# A nanobody against a beetle lipocalin-type protein

The nanobody covered a largely hydrophobic surface where a helical segment meets neighbouring strands and loops. Its target was a lipocalin/cytosolic fatty-acid binding domain-containing protein from Cucujiformia. All structures and binding effects here were computed, not measured.

Target sequence: MVLIEGKYAHQKSENLDEYFKANGVPYIPRKMMCSTNPTVEISKSGDKWTITTTTMFRTVAYTFKLGEGYEEHMPGTVLKSTTTLEGDKLITVCVAPNGSETVRTYSFSDEGMILTYKHKESQQEAIRHFKRL

Starting nanobody: EVQLVESGGGLVQAGGFLRLSCELRGSTLDNKIMAWFRQAPGKEREFVAGMNHNGATAEFVKGRFTISRDNAKSTVYLQMSSLKPEDTAIYFCARVVPPKNSGEFDFEFYWGRGTQVTVSS

Computed backbone of the complex, before any changes:
């Protein structure tokens, strides 16, 4: 049984710039985000999960129950997100009001975590590699 | 009125050193996020280094450029070493304001006027 809860430190990323570009991120914030080395903390209290991402720019946390929708806020819009646990993976599907969809897949192992991003419309994918702290 | 004023630019030989300064006038650094960007002619403005109030940093030009801050002087520094001709650019200081909500990329930037760095071969 792979342990999911814990802290994970960023090691490297692949294709982040193209993924952010496909998602409409302007040039400057896109390059800033590609330069970050996030720490991800995953914790569970009862049936509630919390995923906290920290960079030098900000700390962001989402708390949810598996299979139940929750809101991820953006300027002028709100994403509807649902996270499920499938084997050793947490899978978050985010849907914007215009129907566009992105998926984040957190794949866990004894060495750490691989976070895969997919933008459905463009088919662009990105990967961040984390080690367990 | 709040202003960001860069200084310390100039002409330097390849392999040289410079320290850029950015003074925040009319306010204090407090819990502000401060950053350095650069823009070469015909190119996009690119992130160089940033620092938050807790001392956490992000650096794009790893191993050569180091950001630091002096809260008492309301000043942020960029220590540049082993300079190369491709480092030639206008260097801008900025206050970076992240969006409140996660997943958002609507950062706000408050820019200085910039200071020119020219590295000759």
């Amino acid at each position: 049984m792979v342990l999911i809860e814990g802290k994970y430190a960023h090691q490297k990323s692949e294709n982040l710039d193209e993924y952010f570009k496909a998602n409409g991120v302007p040039y400057i914030p896109r390059k800033m985000m590609c330069s970050t080395n996030p720490t991800v903390e995953i914790s569970k209290s009862g049936d509630k999960w919390t995923i906290t991402t920290t960079t030098m720019f900000r700390t962001v946390a989402y708390t949810f129950k598996l299979g139940e929708g929750y809101e991820e806020h953006m300027p002028g819009t709100v994403l509807k997100s649902t996270t499920t646990l499938e084997g050793d993976k947490l899978i978050t599907v985010c849907v914007a009001p215009n129907g566009s969809e992105t998926v984040r897949t957190y794949s866990f192992s004894d060495e750490g975590m691989i976070l895969t991003y997919k933008h459905k419309e463009s088919q662009q994918e990105a990967i961040r590699h984390f080690k367990r702290l | 009125e709040v202003q960001l004023v860069e200084s310390g630019g100039g002409l330097v030989q390849a392999g040289g050193f410079l320290r850029l300064s950015c003074e925040l006038r009319g306010s204090t650094l407090d819990n502000k996020i401060m950053a350095w960007f650069r823009q070469a002619p015909g190119k996009e403005r690119e992130f160089v280094a940033g620092m938050n109030h807790n001392g956490a940093t992000a650096e794009f030009v790893k191993g050569r450029f180091t950001i630091s801050r002096d809260n008492a002087k309301s000043t942020v520094y960029l220590q540049m070493s082993s300079l190369k001709p491709e480092d030639t650019a206008i260097y801008f200081c900025a206050r970076v304001v992240p969006p409140k909500n996660s997943g958002e990329f609507d950062f706000e930037f408050y820019w200085g006027r910039g200071t020119q760095v020219t590295v000759s071969s």

Numbering runs sequentially along each chain, without an antibody scheme. Substitutions always refer to the binder, and each round was compared with the current lead, initially the starting design.

## Round 1: N54D and S102G

In CDR2, N54 had no lasting contact with the target. In CDR3, S102 lay against target V60 and Y62 and hydrogen-bonded to Y62.

With both substitutions, engagement was predicted to be about preserved, and the lead stayed. D54 remained out of contact, while G102 only grazed target R58, Y62, H73 and M74. The serine's hydrogen bond appeared dispensable.

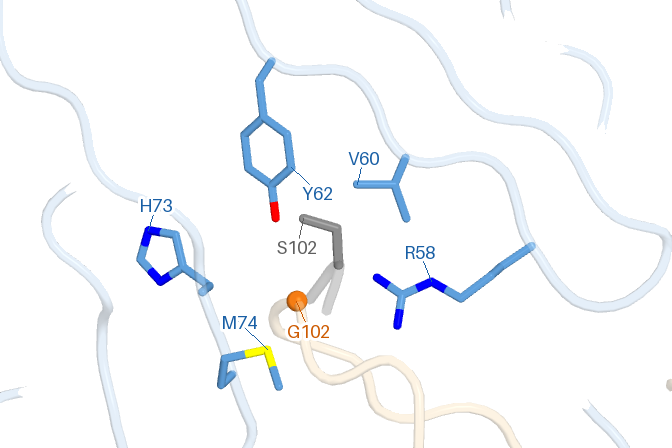
S102G near target R58, V60, Y62, H73 and M74, with the old side chain gray, the new one orange and target residues blue. In every panel, a dashed line is a polar contact in that particular model; the description keeps to bonds found in a majority of the models.

## Round 2: G50Y and T57Y

Both CDR2 residues, G50 and T57, only brushed target M56.

Modelled binding suffered, and the pair was dropped. Y50 hydrogen-bonded to target S35 and met M56 and F57, while Y57 found no stable partner. Binder A58 lost target M56, so the added bulk may have disturbed the existing fit.

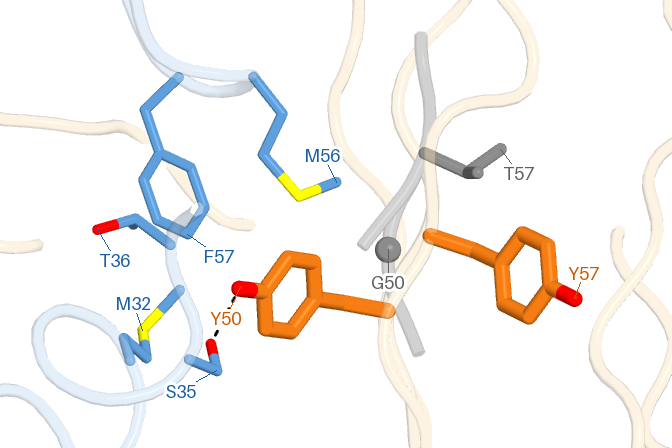
G50Y and T57Y with target M32, S35, T36, M56 and F57.

## Round 3: P98A and S102G

P98 in CDR3 grazed target F57, and S102 still lay against target V60 and Y62.

Binding was expected to increase, and this variant became the current lead. A98 rested on target R58, which also formed hydrogen bonds with the backbone of binder G102, G103 and D106. Binder E104 reached target M33. The freer loop probably settled around the arginine. S102G had brought no gain alongside N54D, suggesting that P98A mattered, alone or through the pairing.

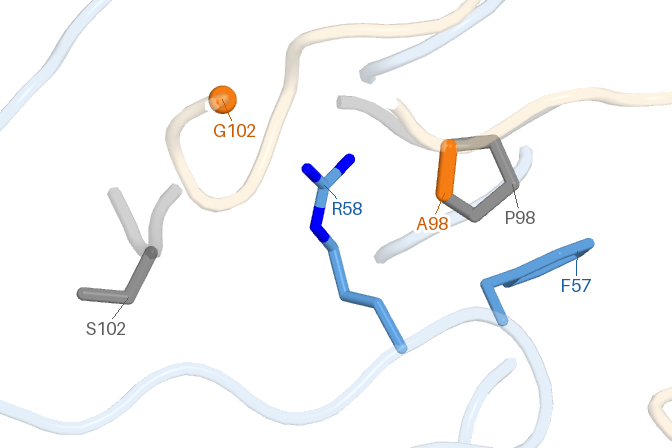
P98A and S102G beside target F57 and R58, with the old binder laid onto the new pose.

## Round 4: E104K and F107T

In CDR3, E104 touched target M33, while F107 lay among target P29, M32, M33 and F57.

The prediction was sharply down, and the lead stayed. K104 merely skimmed target G76, and T107 skimmed P29. The binder moved, with its F47 and V96 leaving target F57. Removing a buried ring and placing a positive charge near target R58 could each have contributed.

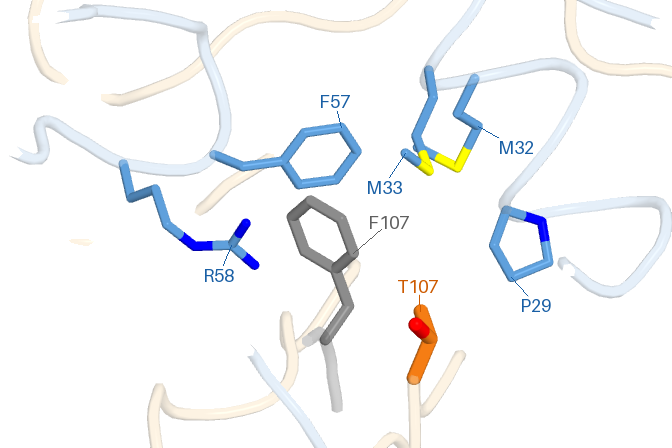
F107T with target P29, M32, M33, F57 and R58.

## Round 5: A98S and F107Q

A98 sat against target R58, and F107 occupied the hydrophobic patch around target M32 and F57.

The pair seemed to hurt computed binding and was discarded. S98 kept R58 and added a hydrogen bond to the target F57 backbone, but Q107 retained only M32. A polar side chain probably suited this patch poorly, although F107Q was not tested alone.

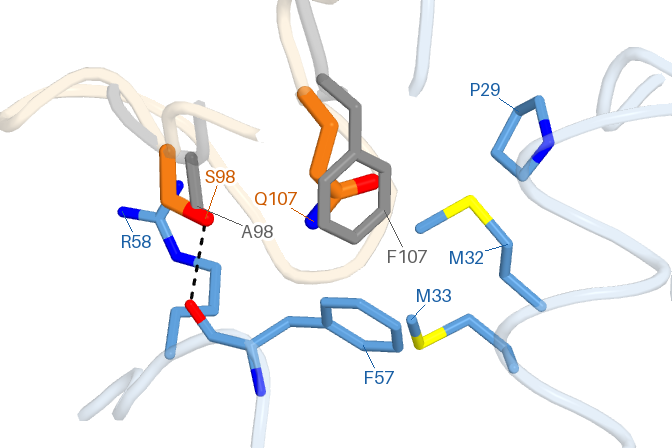
A98S and F107Q with target P29, M32, M33, F57 and R58.

## Round 6: F105M

F105 in CDR3 nestled among target F20, V25, P29, M33, M74 and P75.

Predicted binding fell against the current lead, which was retained. M105 kept much of the pocket but lost P29 and M74. Hydrophobicity alone was apparently insufficient, the broad ring filling the space better than a flexible chain.

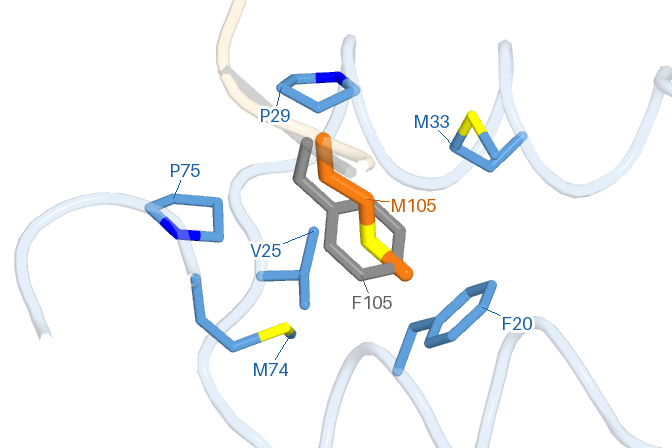
F105M among target F20, V25, P29, M33, M74 and P75.

## Round 7: A56R and G103R

A56 in CDR2 brushed target M56, and the backbone of G103 in CDR3 hydrogen-bonded to target R58.

The arginines were predicted to impair engagement and were not kept. R56 hydrogen-bonded to target T39 and the backbone of N37 and T54, but R103 lost the R58 bond. The binder shifted, giving up contacts with target F57 and R58 that were probably worth more than the new ones.

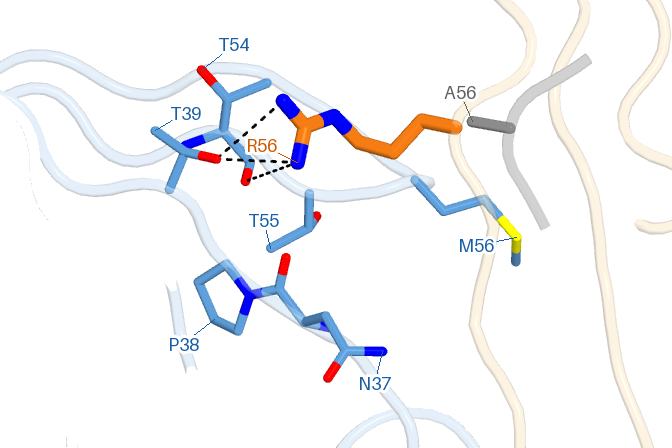
A56R with target N37, P38, T39, T54, T55 and M56.

## Round 8: I33T and E104F

I33 in CDR1 leaned on target F57, and E104 on target M33.

This pair helped modelled binding and was carried forward. T33 still touched F57, while F104 reached target T53 and V60 on the strands. Target M32 exchanged binder F37 for V96. A ring plausibly suited this uncharged surface better than a carboxylate, though the substitutions were not separated here.

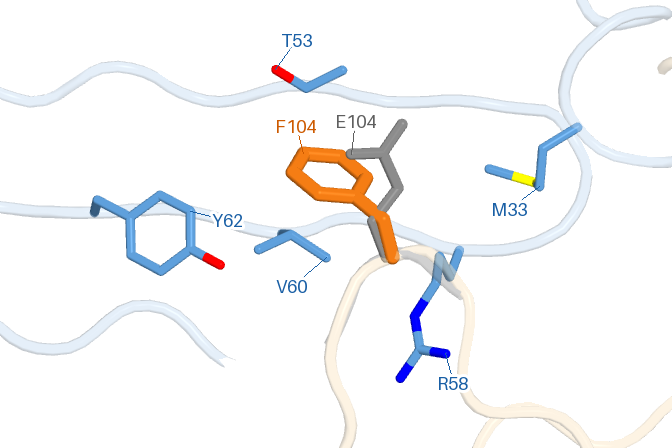
E104F with target M33, T53, R58, V60 and Y62.

## Round 9: G50T and F105G

G50 lay at the edge of target M56, and F105 filled the pocket between the target's helices and M74 and P75.

Binding was expected to decrease greatly, so the lead stood. T50 met target M56 and F57, but G105 left only glancing contacts. The emptied pocket was the likeliest cause. As with G50Y, however, binder A58 lost target M56, so position 50 may have shared the cost.

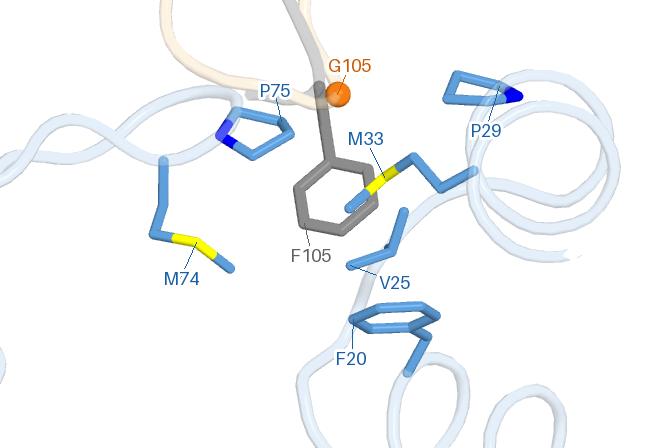
F105G with target F20, V25, P29, M33, M74 and P75.

## Round 10: T33I and A98P

These substitutions restored starting residues where T33 touched target F57 and A98 touched target R58.

The computed call was down, and neither was kept. I33 and P98 retained those partners, but R58 lost its hydrogen bond to the binder D106 backbone and its contact with binder F107. Proline may have restricted the loop's fit around the arginine.

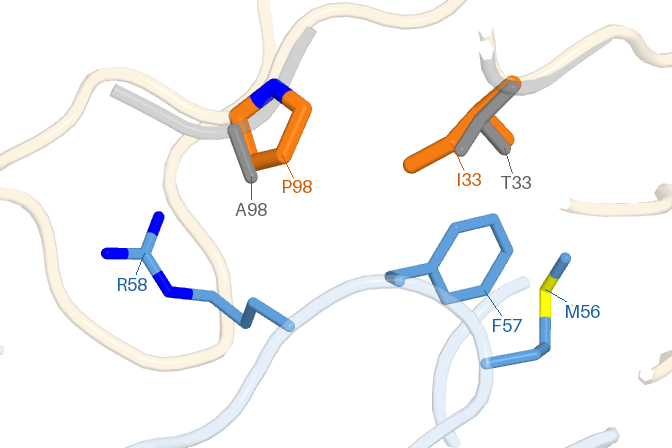
T33I and A98P beside target M56, F57 and R58.

## Round 11: P99I

P99 in CDR3 hydrogen-bonded through its backbone to target R58.

Isoleucine seemed to help predicted binding, giving a new lead. I99 kept that bond, and binder F109 gained target P29. With no new contact from the isoleucine itself, the benefit was probably indirect, perhaps a relaxation of the loop.

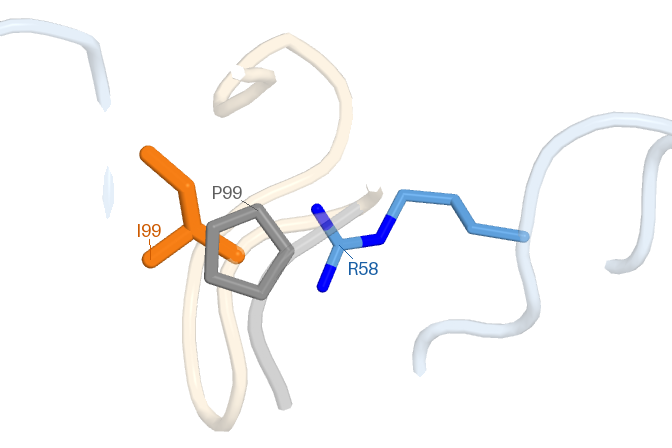
P99I beside target R58.

## Round 12: N101D

N101 in CDR3 made only glancing contact with target H73.

Modelled binding was flat, and the lead was unchanged. D101 was equally peripheral, which probably explained why the added charge mattered little.

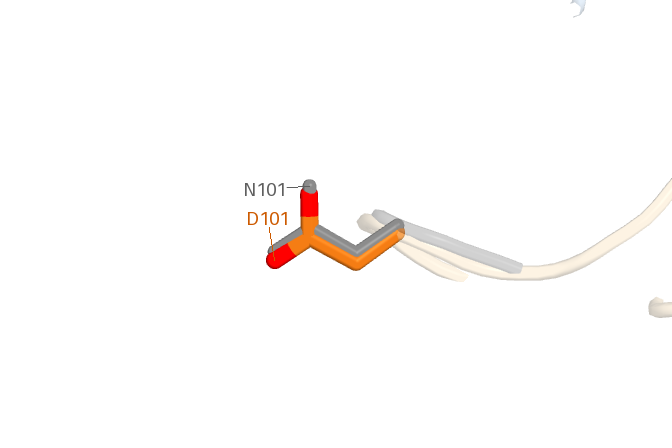
N101D, with no target residue close enough to be drawn.

## Round 13: G103P and F105Y

The G103 backbone bonded to target R58, while F105 sat in its pocket, now also touching target R30.

Engagement was predicted to be severely impaired, and the pair was dropped. P103 traded R58 for a backbone hydrogen bond to target H73. Y105 left the helical residues for target R58, H73, M74 and P75, bonding backbone to backbone with G76. Either a stiffened turn or a hydroxyl unwelcome in the pocket could have driven this rearrangement.

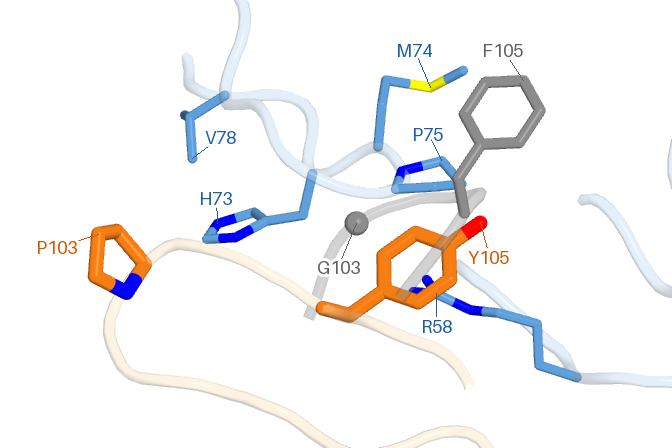
G103P and F105Y with target R58, H73, M74, P75 and V78, the old binder laid onto the new pose.

## Round 14: T33I and N101G

T33 rested on target F57, and N101 skimmed target H73.

The variant made little difference to computed binding, so the lead stayed. I33 and G101 kept the same contacts. The apparent tolerance at position 33 pointed to E104F as the likelier source of the gain in round 8, and to A98P for the loss in round 10.

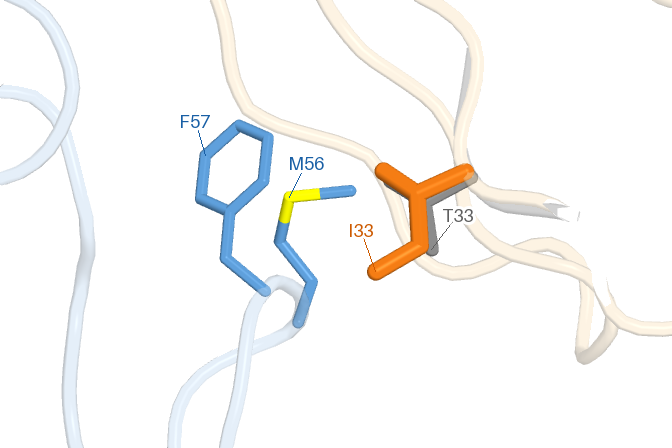
T33I beside target M56 and F57.

## Round 15: F104M and F109A

In CDR3, F104 lay against target M33, T53 and T55, while F109 covered target I28, P29 and M32.

Binding was expected to fall far below the current lead, and the pair was rejected. M104 kept its partners and added target R58 and V60, whereas A109 lost contact altogether. Uncovering the helix was probably the main cost.

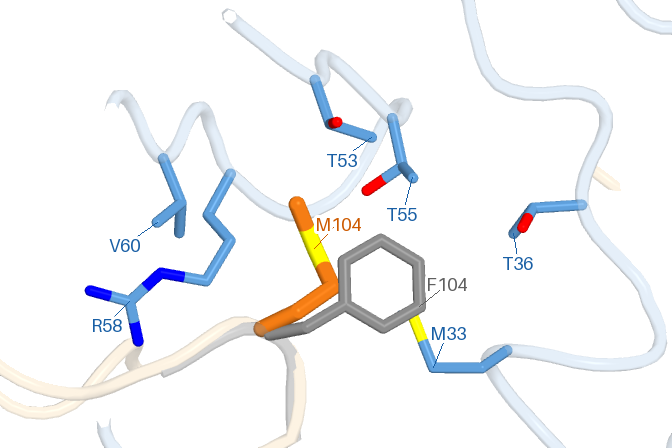
F104M with target M33, T36, T53, T55, R58 and V60.

## What this target wants

The best design was the round 11 lead, carrying I33T, P98A, P99I, S102G and E104F. It had a confidently modelled interface and was predicted to bind far better than the start.

Final nanobody: EVQLVESGGGLVQAGGFLRLSCELRGSTLDNKTMAWFRQAPGKEREFVAGMNHNGATAEFVKGRFTISRDNAKSTVYLQMSSLKPEDTAIYFCARVVAIKNGGFFDFEFYWGRGTQVTVSS

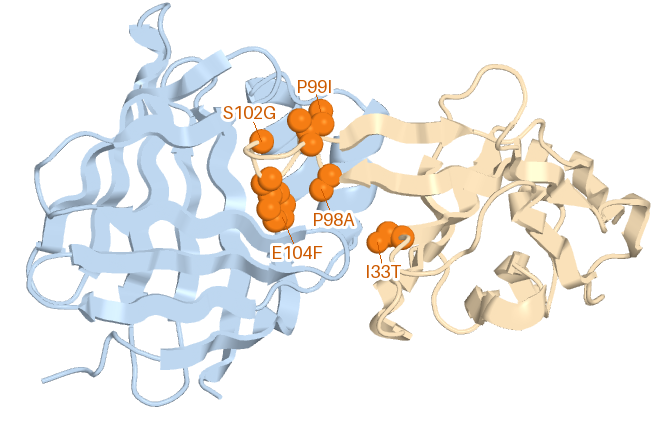
The whole final complex, with the target pale blue, the binder pale orange and side chains that differ from the start as orange spheres.

The predictions favored a phenylalanine-rich CDR3. Binder F105 filled the pocket around target F20, V25, M33 and M74, where even methionine fell short. With less direct evidence, they favored F107 against target M32 and F57, F109 over I28 and P29, and a hydrophobic residue at 104 against M33 and the strands. Binder F47 and V96 also held target F57, while N52 and A58 held M56.

Target R58 was best served by the binder backbone at 99, 102, 103 and 106, with alanine at 98, isoleucine at 99 and glycines at 102 and 103. Positions 33 and 101 appeared tolerant of the residues tried.

The predictions argued against proline at 98, 99 or 103, small or polar replacements for the interface rings, and probably added bulk at 50. New hydrogen bonds did not rescue variants that gave up the hydrophobic contacts or the hold on target R58.